Tuning an antibody Fv against an oxidoreductase

The target is an oxidoreductase, or possibly one domain of it. The site is made mostly of strands, with adjoining loops and a little helix, and mixes aromatic, polar and charged side chains.

Target sequence: MPEIKIAEELSGQHIGREIQFPWKFPRSAVEANVWGELREVHHDAGDEIVVWLASLSEDMGGEKSEFVVRRGTKVTVV

Starting Fv: VH: EVQLVESGGGLVQPKGSLKLSCAASGFTFSDYFMNWVRQAPGKGLEWVARILPKANGYATYYADSVKDRFTISRDDSQSMLYLQMNNLKTEDTAMYYCVRTGLGSKFVSIPIDEHYWGQGTLVTVSA VL: DIQMTQSTSSLSASLGDRVTISCRASQDIVDFLNWYQQKPDGTVKVLIYYASKLASGVPSRFSGSGSGTDYSLTISNLEQEDIATYFCQQDLGHRPTFGGGTKLEIK

Predicted starting complex, target first:
């Protein structure tokens, strides 16, 4: 069953897991489902968490993409 | 215009086999998650199986009720979705729908998009 | 699997009414919730996706709302063509499931 976490709960235990979350691009307002393998997560004292995801596609060679999410953002560990 | 046309339904005896087809047009078939959904007479909708695009390794998922008996597959060059059904049971009697759901992607972000349904093909499993 | 419950299996209303159909998930589904209309002839189409987005060609009298585990479909100004069975469906992860359906009749 999919597990729902909030972004600040992501840790080293979730590295390598498939995660998903809804995303809205700031300028275009395009709504998307972000779907990838968690490669890095950065926490600090602020209210933003930085996640780096790699595509689950074998075509992309493991290249990471960065997403900056706020505390409380729901993330699904698949 | 998106079109999904199912075929291959019919009457079959228990423990028999049947292969369903779905011809897709009006979109880039190879980019989408594809599914089979069924509806027993007078009952609700039940998801059966899903297959992901080549970019996602053609990963497959099955409902527990059909696992190990049904096989979903696709032929991207012909824009065809298939469902091979083996060891059929009377409870498999249903209208079977081909359903396009999610866009697969080489990238991590995928636009949220609406689902499309075919008209269905009837499978009757009866002694 | 995630269980989807539509507590009302049948609903009767008058033309012009506003009708609300409810759907509850056994866990948070993060707005990955669709509403489908199945006409009496068996044809199925999506009305609402991602909890609240109106699908192409669907009249604006249809709307979706809710979050977490609780979702609703609202039909305003009910018309004769709205006679159908309405299903909610979650698509979180890789194993979608449907509610049991709500049959809408016009009295």
């Amino acid at each position: 069953m999919p597990e729902i976490k909030i972004a600040e709960e992501l840790s080293g235990q979730h590295i390598g897991r498939e995660i998903q979350f809804p995303w809205k691009f700031p300028r275009s307002a395009v709504e998307a489902n972000v779907w990838g393998e968690l490669r890095e997560v950065h926490h600090d004292a602020g209210d933003e968490i930085v996640v780096w995801l790699a595509s689950l596609s074998e075509d992309m060679g493991g290249e990471k993409s960065e997403f900056v999410v706020r505390r409380g953002t729901k993330v699904t560990v698949v | 215009e998106v079109q999904l046309v199912e075929s291959g339904g019919g009457l079959v005896q228990p423990k028999g086999s049947l292969k369903l087809s779905c011809a897709a047009s009006g979109f880039t078939f190879s980019d989408y998650f594809m599914n089979w959904v069924r509806q027993a007479p007078g009952k609700g909708l039940e998801w059966v199986a899903r297959i992901l695009p080549k970019a996602n390794g053609y990963a497959t998922y099955y409902a527990d009720s059909v696992k190990d008996r049904f096989t979903i597959s696709r032929d991207d060059s012909q824009s065809m979705l298939y469902l091979q059904m083996n060891n059929l049971k009377t409870e498999d009697t249903a209208m079977y729908y081909c359903v396009r759901t999610g866009l697969g992607s080489k990238f991590v972000s995928i636009p949220i998009d609406e689902h499309y349904w075919g008209q269905g093909t009837l499978v009757t499993v009866s002694a | 699997d995630i269980q989807m419950t539509q507590s009302t299996s049948s609903l009767s209303a008058s033309l012009g009414d506003r009708v609300t159909i409810s759907c509850r998930a056994s866990q948070d589904i993060v707005d990955f919730l669709n509403w489908y209309q199945q006409k009496p002839d068996g044809t199925v189409k999506v009305l609402i996706y991602y909890a609240s987005k109106l699908a192409s060609g669907v009249p604006s009298r249809f709307s979706g709302s809710g979050s977490g585990t609780d979702y609703s479909l609202t039909i305003s100004n009910l018309e004769q063509e709205d006679i159908a069975t309405y299903f909610c469906q979650q698509d979180l992860g890789h194993r979608p499931t449907f509610g049991g359906g709500t049959k809408l009749e016009i009295k």

Numbering is sequential along each chain. Antibody residues are marked heavy or light, and all others belong to the target. Every structure and shift in binding here is computed, not measured.

At the start, heavy Phe33, heavy Leu52 and heavy Asn56 gather around the target's Trp35. Light Asp28 forms a salt bridge with Lys74, and light Lys53 forms another with Glu31. Each trial is compared with the baseline, the best design so far.

Trial 1 combines heavy phenylalanine 107 to tyrosine, heavy isoleucine 110 to leucine and light leucine 92 to methionine, and is a predicted loss for binding. Beforehand, both heavy residues only graze the target, while light Leu92 rests on Thr76. The variant cannot be placed reliably, so contacts offer no explanation. The baseline stays.

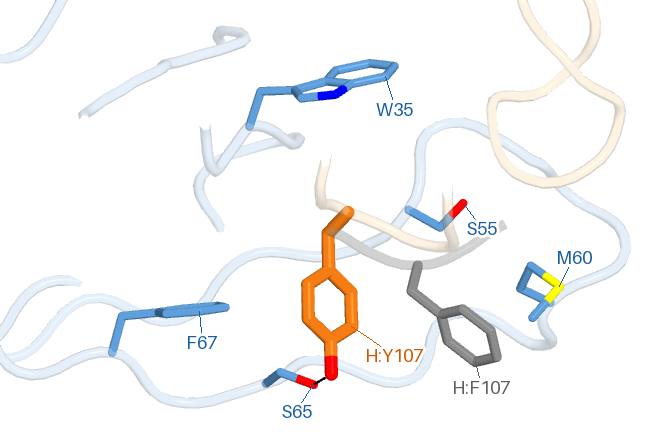
Heavy phenylalanine 107 to tyrosine, with the old side chain gray, the new one orange, and target Trp35, Ser55 and Phe67 blue. Throughout, dashed lines are the polar contacts of just the one model drawn; the text follows the consensus of the predictions, so the two can differ.

Trial 2 changes heavy asparagine 56 to arginine and heavy valine 108 to phenylalanine, and the variant is predicted to bind more favorably than the baseline. Heavy 56 lies against Trp35 either way. In CDR-H3, heavy Val108 only brushes Asn33, Val34 and Trp35, whereas the phenylalanine nestles among Trp23, Phe25, Val34 and Phe67. Heavy Ser109 also gains a hydrogen bond to Trp35. Filling that hydrophobic patch plausibly helps, though this trial cannot divide the credit. Both changes are kept.

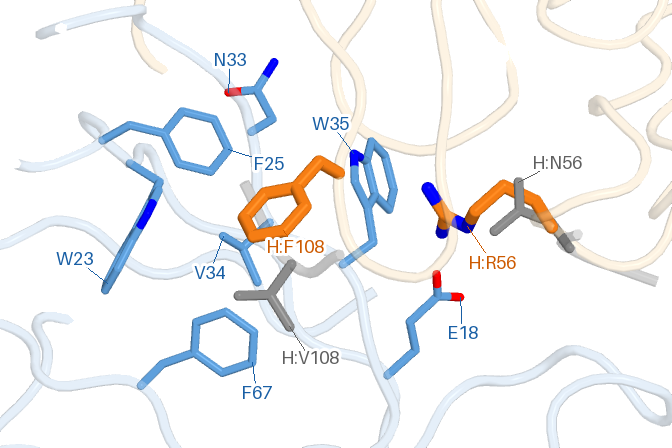
Heavy valine 108 to phenylalanine and heavy asparagine 56 to arginine near target Trp23, Phe25, Trp35 and Phe67, with the old binder laid onto the new pose.

With light phenylalanine 32 to glutamine, trial 3 likely ranks above the baseline. The ring leans on Gln20 and Asn33; the amide instead hydrogen-bonds to Asn33, and the backbone of light Gly93 picks up a bond to Gln20. This polar stretch seems to prefer a polar partner. The glutamine is carried forward.

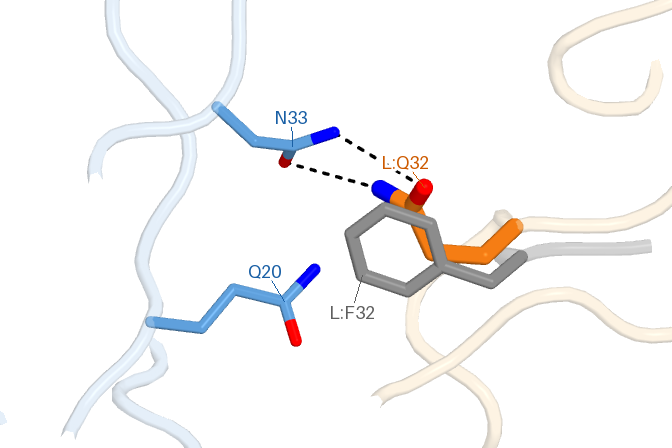
Light phenylalanine 32 to glutamine, beside target Gln20 and Asn33.

In trial 4, the heavy lysine 106 to methionine variant is expected to bind about as well as the baseline. Lysine touches Ser55 and Met60, methionine only Ser55. Neither the charge nor the Met60 contact appears to matter much, and lysine stays.

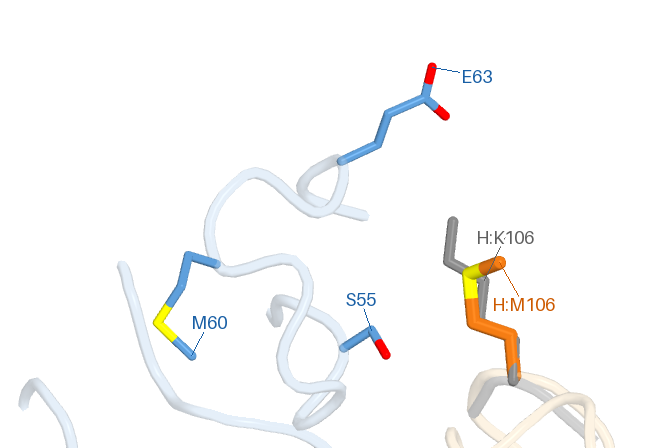
Heavy lysine 106 to methionine, with target Ser55, Met60 and Glu63.

If light aspartate 28 goes to tyrosine, as in trial 5, the complex is predicted to form far less readily. The salt bridge to Lys74 disappears, and the ring merely skims Ile4 and Lys74. Light Ile2 also loses Pro2. A bulky neutral group seems a poor substitute for the charge pair, and the change is dropped.

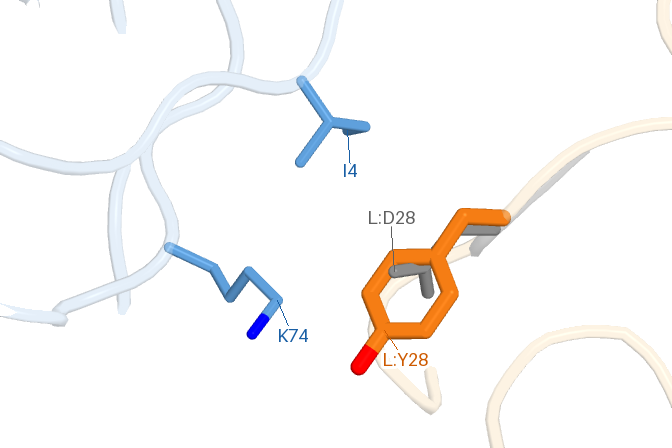
Light aspartate 28 to tyrosine, near target Ile4 and Lys74.

Trial 6, heavy arginine 56 to asparagine with light lysine 53 to glutamine, may leave the Fv a less potent binder than the baseline, as modelled. In this baseline heavy Arg56 pairs with Glu18 and light Lys53 with Glu31. The asparagine keeps only the Trp35 contact, and the glutamine finds no lasting partner. Losing the salt bridges probably hurts, in unknown shares. Neither change is kept.

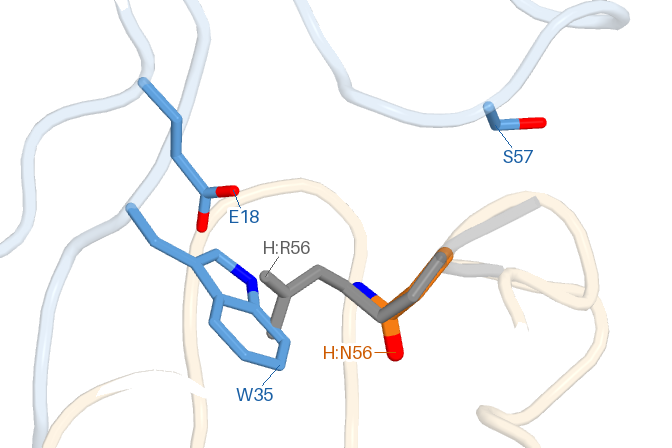
Heavy arginine 56 to asparagine, with target Glu18, Trp35 and Ser57.

In trial 7, heavy arginine 56 to glutamine plus heavy phenylalanine 107 to tyrosine is a computed loss for binding. The glutamine gives up the Glu18 bridge and hardly reaches Trp35. Heavy Phe107 by now sits against Leu53, Ala54, Ser55, Ser65 and Phe67, its backbone bonded to that of Trp35; tyrosine retains all but Leu53. New hydrogen bonds elsewhere, to Ser55 and Ser57, apparently fail to compensate. The baseline holds.

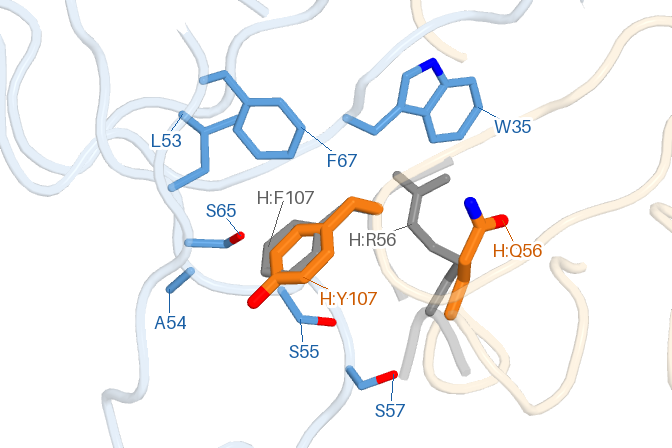
Heavy phenylalanine 107 to tyrosine and heavy arginine 56 to glutamine, among target Trp35, Leu53, Ser57 and Phe67.

Trial 8 takes heavy arginine 56 to isoleucine, heavy phenylalanine 107 to leucine and heavy isoleucine 110 to leucine, and the variant is predicted to bind less favorably than the baseline. Heavy Ile56 touches Trp35 but cannot pair with Glu18. Heavy Leu107 keeps its backbone bond while losing Leu53, Ala54 and Ser65, and heavy Leu110 settles onto Ala32. The missing charge, the missing ring or both could be responsible. All three changes are discarded.

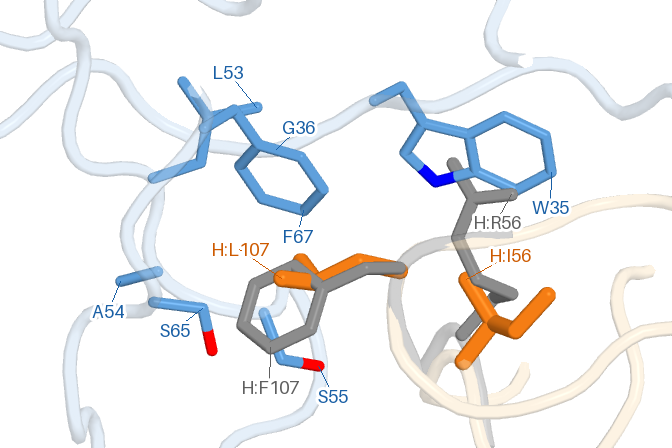
Heavy phenylalanine 107 to leucine and heavy arginine 56 to isoleucine, with target Trp35, Leu53, Ser55 and Phe67.

With heavy phenylalanine 108 to valine, trial 9 is expected to rank below the baseline. Valine reaches Phe25 but loses its hold on Trp23, Val34 and Phe67. This reversal isolates one change from trial 2 and supports the idea that a large ring is valuable in that patch. Phenylalanine remains.

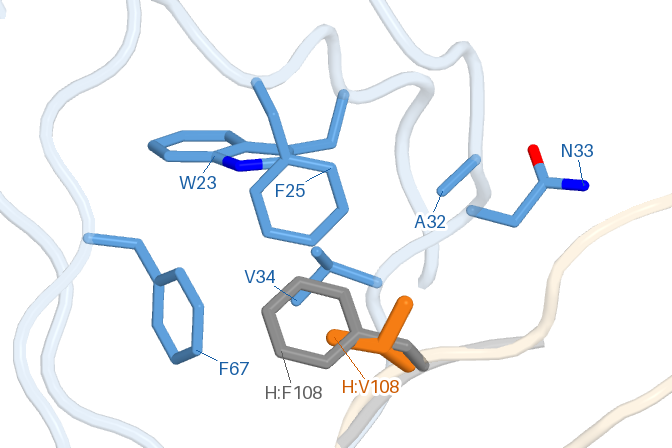
Heavy phenylalanine 108 to valine, near target Trp23, Phe25, Val34 and Phe67.

Trial 10's variant, heavy proline 111 to isoleucine, is predicted to bind more avidly than the baseline. Proline sits loosely by Glu31, Ala32 and Asn33. Isoleucine presses against the first two and makes a backbone-to-backbone hydrogen bond with Glu31. Proline has no amide hydrogen and restricts the chain, so replacing it may let CDR-H3 pair better with this strand. Heavy Phe108 gains Ala32 and heavy Ile110 gains target Val30, although light Gly93 loses its bond to Gln20. This becomes the baseline.

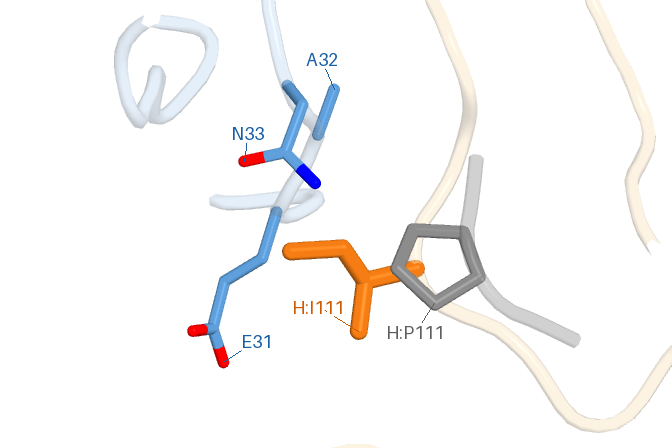
Heavy proline 111 to isoleucine, alongside target Glu31, Ala32 and Asn33.

If the Fv takes heavy leucine 103 to glycine and heavy lysine 106 to glutamate, as in trial 11, the modelled complex forms about as readily. Heavy 103 has no persistent contact in either form. The glutamate adds a hydrogen bond to Ser55, while heavy Phe108 slips off Ala32. Charge at heavy 106 again seems unimportant, and neither change is adopted.

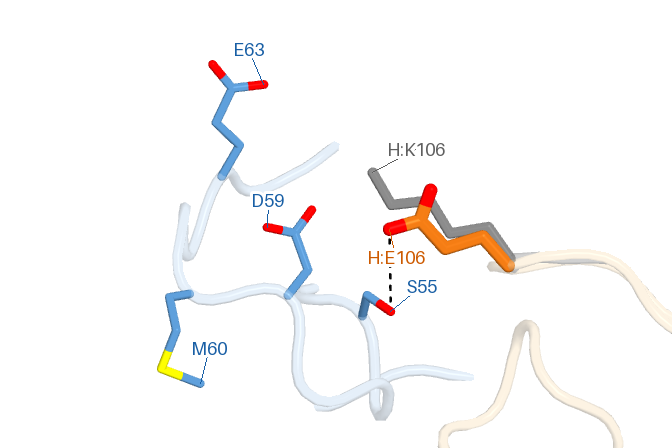
Heavy lysine 106 to glutamate, with target Ser55, Asp59, Met60 and Glu63.

In trial 12, light leucine 92 to aspartate may make the Fv less potent in predicted binding. Leucine covers Pro2 and Thr76; aspartate trades both for a hydrogen bond from its backbone to Gln20. Light Ile2 also leaves Pro2, and heavy Ile110 leaves target Val30. Nonpolar packing looks worth more here than the new bond, so leucine stays.

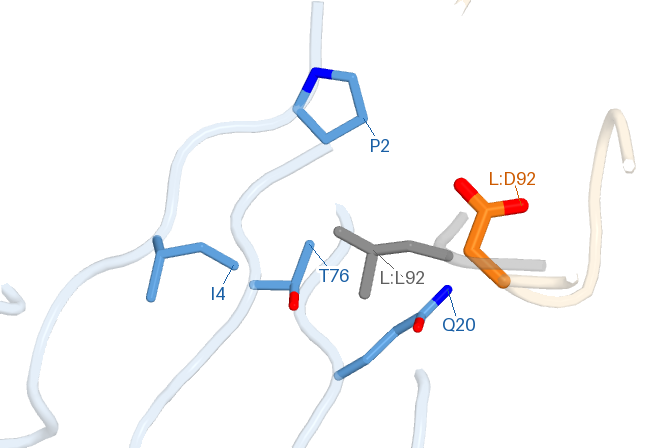
Light leucine 92 to aspartate, near target Pro2, Gln20 and Thr76.

Trial 13, heavy phenylalanine 33 to glutamate, is computed to be binding-neutral. Although the ring meets Trp35 in the starting design, neither side chain now engages the target steadily, which may explain the tolerance. The baseline is unchanged.

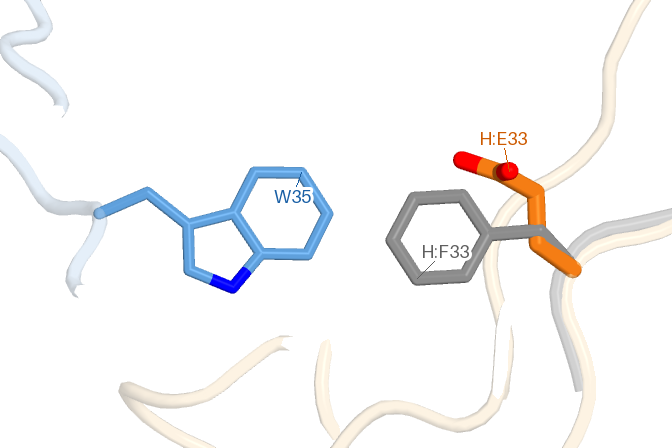
Heavy phenylalanine 33 to glutamate, with target Trp35.

Trial 14 pairs heavy isoleucine 111 to phenylalanine with light aspartate 28 to asparagine, and its computed binding is far less favorable than the baseline's. Heavy Phe111 preserves the isoleucine's contacts and adds Asn33. Light Asn28 still touches Ile4 but loses the Lys74 salt bridge. Trial 5 makes that bridge the main suspect, though a cost from the larger ring cannot be excluded. Both changes are dropped.

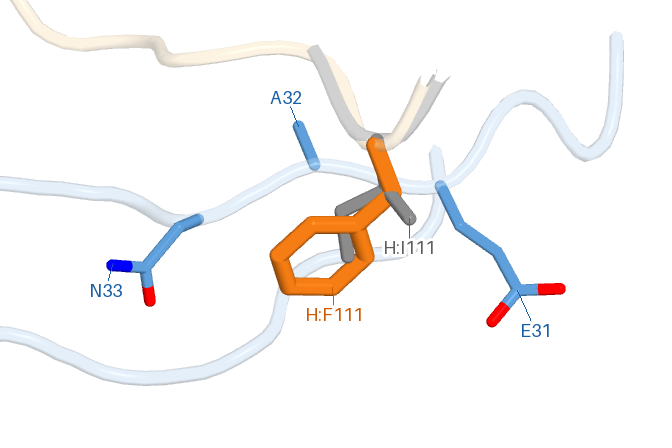
Heavy isoleucine 111 to phenylalanine, beside target Glu31, Ala32 and Asn33.

With heavy glycine 57 to serine, heavy glycine 102 to serine and heavy isoleucine 112 to threonine, trial 15 is predicted to rank above the baseline. Heavy Gly57 scarcely meets target Ser57, whereas the new serine hydrogen-bonds to both its backbone and its side chain. Heavy 102 and heavy 112 make no stable contact before or after. Light Gly93 regains Gln20 and light His94 reaches Val78, while light Leu92 loses Pro2. The serine's bonds are the visible explanation, but no variant isolates them. All three changes are kept.

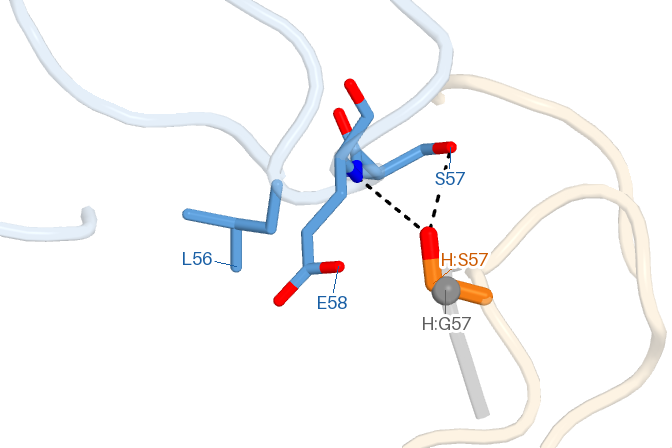
Heavy glycine 57 to serine, with target Leu56, Ser57 and Glu58.

In trial 16, the light glycine 93 to leucine variant is expected to bind far less avidly than the baseline. Leucine contacts Pro2, Gln20, Thr76 and Val78, and the backbone bond to Gln20 passes to light Leu92. However, heavy Ser109 loses its hydrogen bond to Trp35, light Ile2 loses Pro2, and light Val30 loses Ile4. The added bulk probably unsettles the wider interface. Glycine stays.

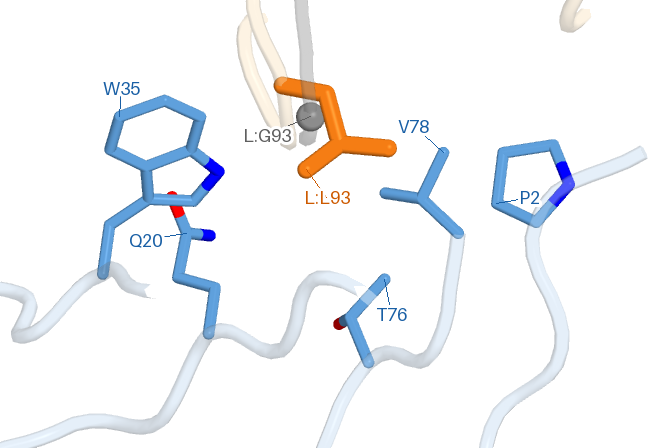
Light glycine 93 to leucine, among target Pro2, Gln20, Thr76 and Val78.

The best design is that of trial 15, predicted to bind far better than the start, with a confidently modelled interface. Its heavy chain carries the new Arg56, Ser57, Ser102, Phe108, Ile111 and Thr112, and its light chain carries Gln32.

Final Fv: VH: EVQLVESGGGLVQPKGSLKLSCAASGFTFSDYFMNWVRQAPGKGLEWVARILPKARSYATYYADSVKDRFTISRDDSQSMLYLQMNNLKTEDTAMYYCVRTSLGSKFFSIITDEHYWGQGTLVTVSA VL: DIQMTQSTSSLSASLGDRVTISCRASQDIVDQLNWYQQKPDGTVKVLIYYASKLASGVPSRFSGSGSGTDYSLTISNLEQEDIATYFCQQDLGHRPTFGGGTKLEIK

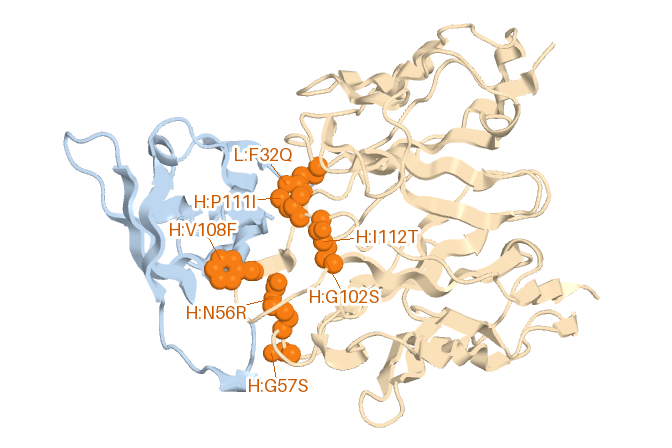
The whole final complex, with the target pale blue, the binder pale orange and side chains that differ from the start as orange spheres.

The predictions favor a CDR-H3 whose backbone pairs with the target strand from Glu31 to Trp35, with isoleucine rather than proline at heavy 111 and a large aromatic at heavy 108. Phenylalanine at heavy 107, arginine at heavy 56, serine at heavy 57 and lysine at light 53 also look useful, though each is tested only alongside other changes. The light chain does best with an acid at 28 facing target Lys74, an amide at 32, a nonpolar side chain at 92 and glycine at 93. Heavy 33 and heavy 106 appear tolerant. The predictions argue against shrinking heavy 108 or putting an acid at light 92, and most strongly against neutralizing light 28 or adding bulk at light 93.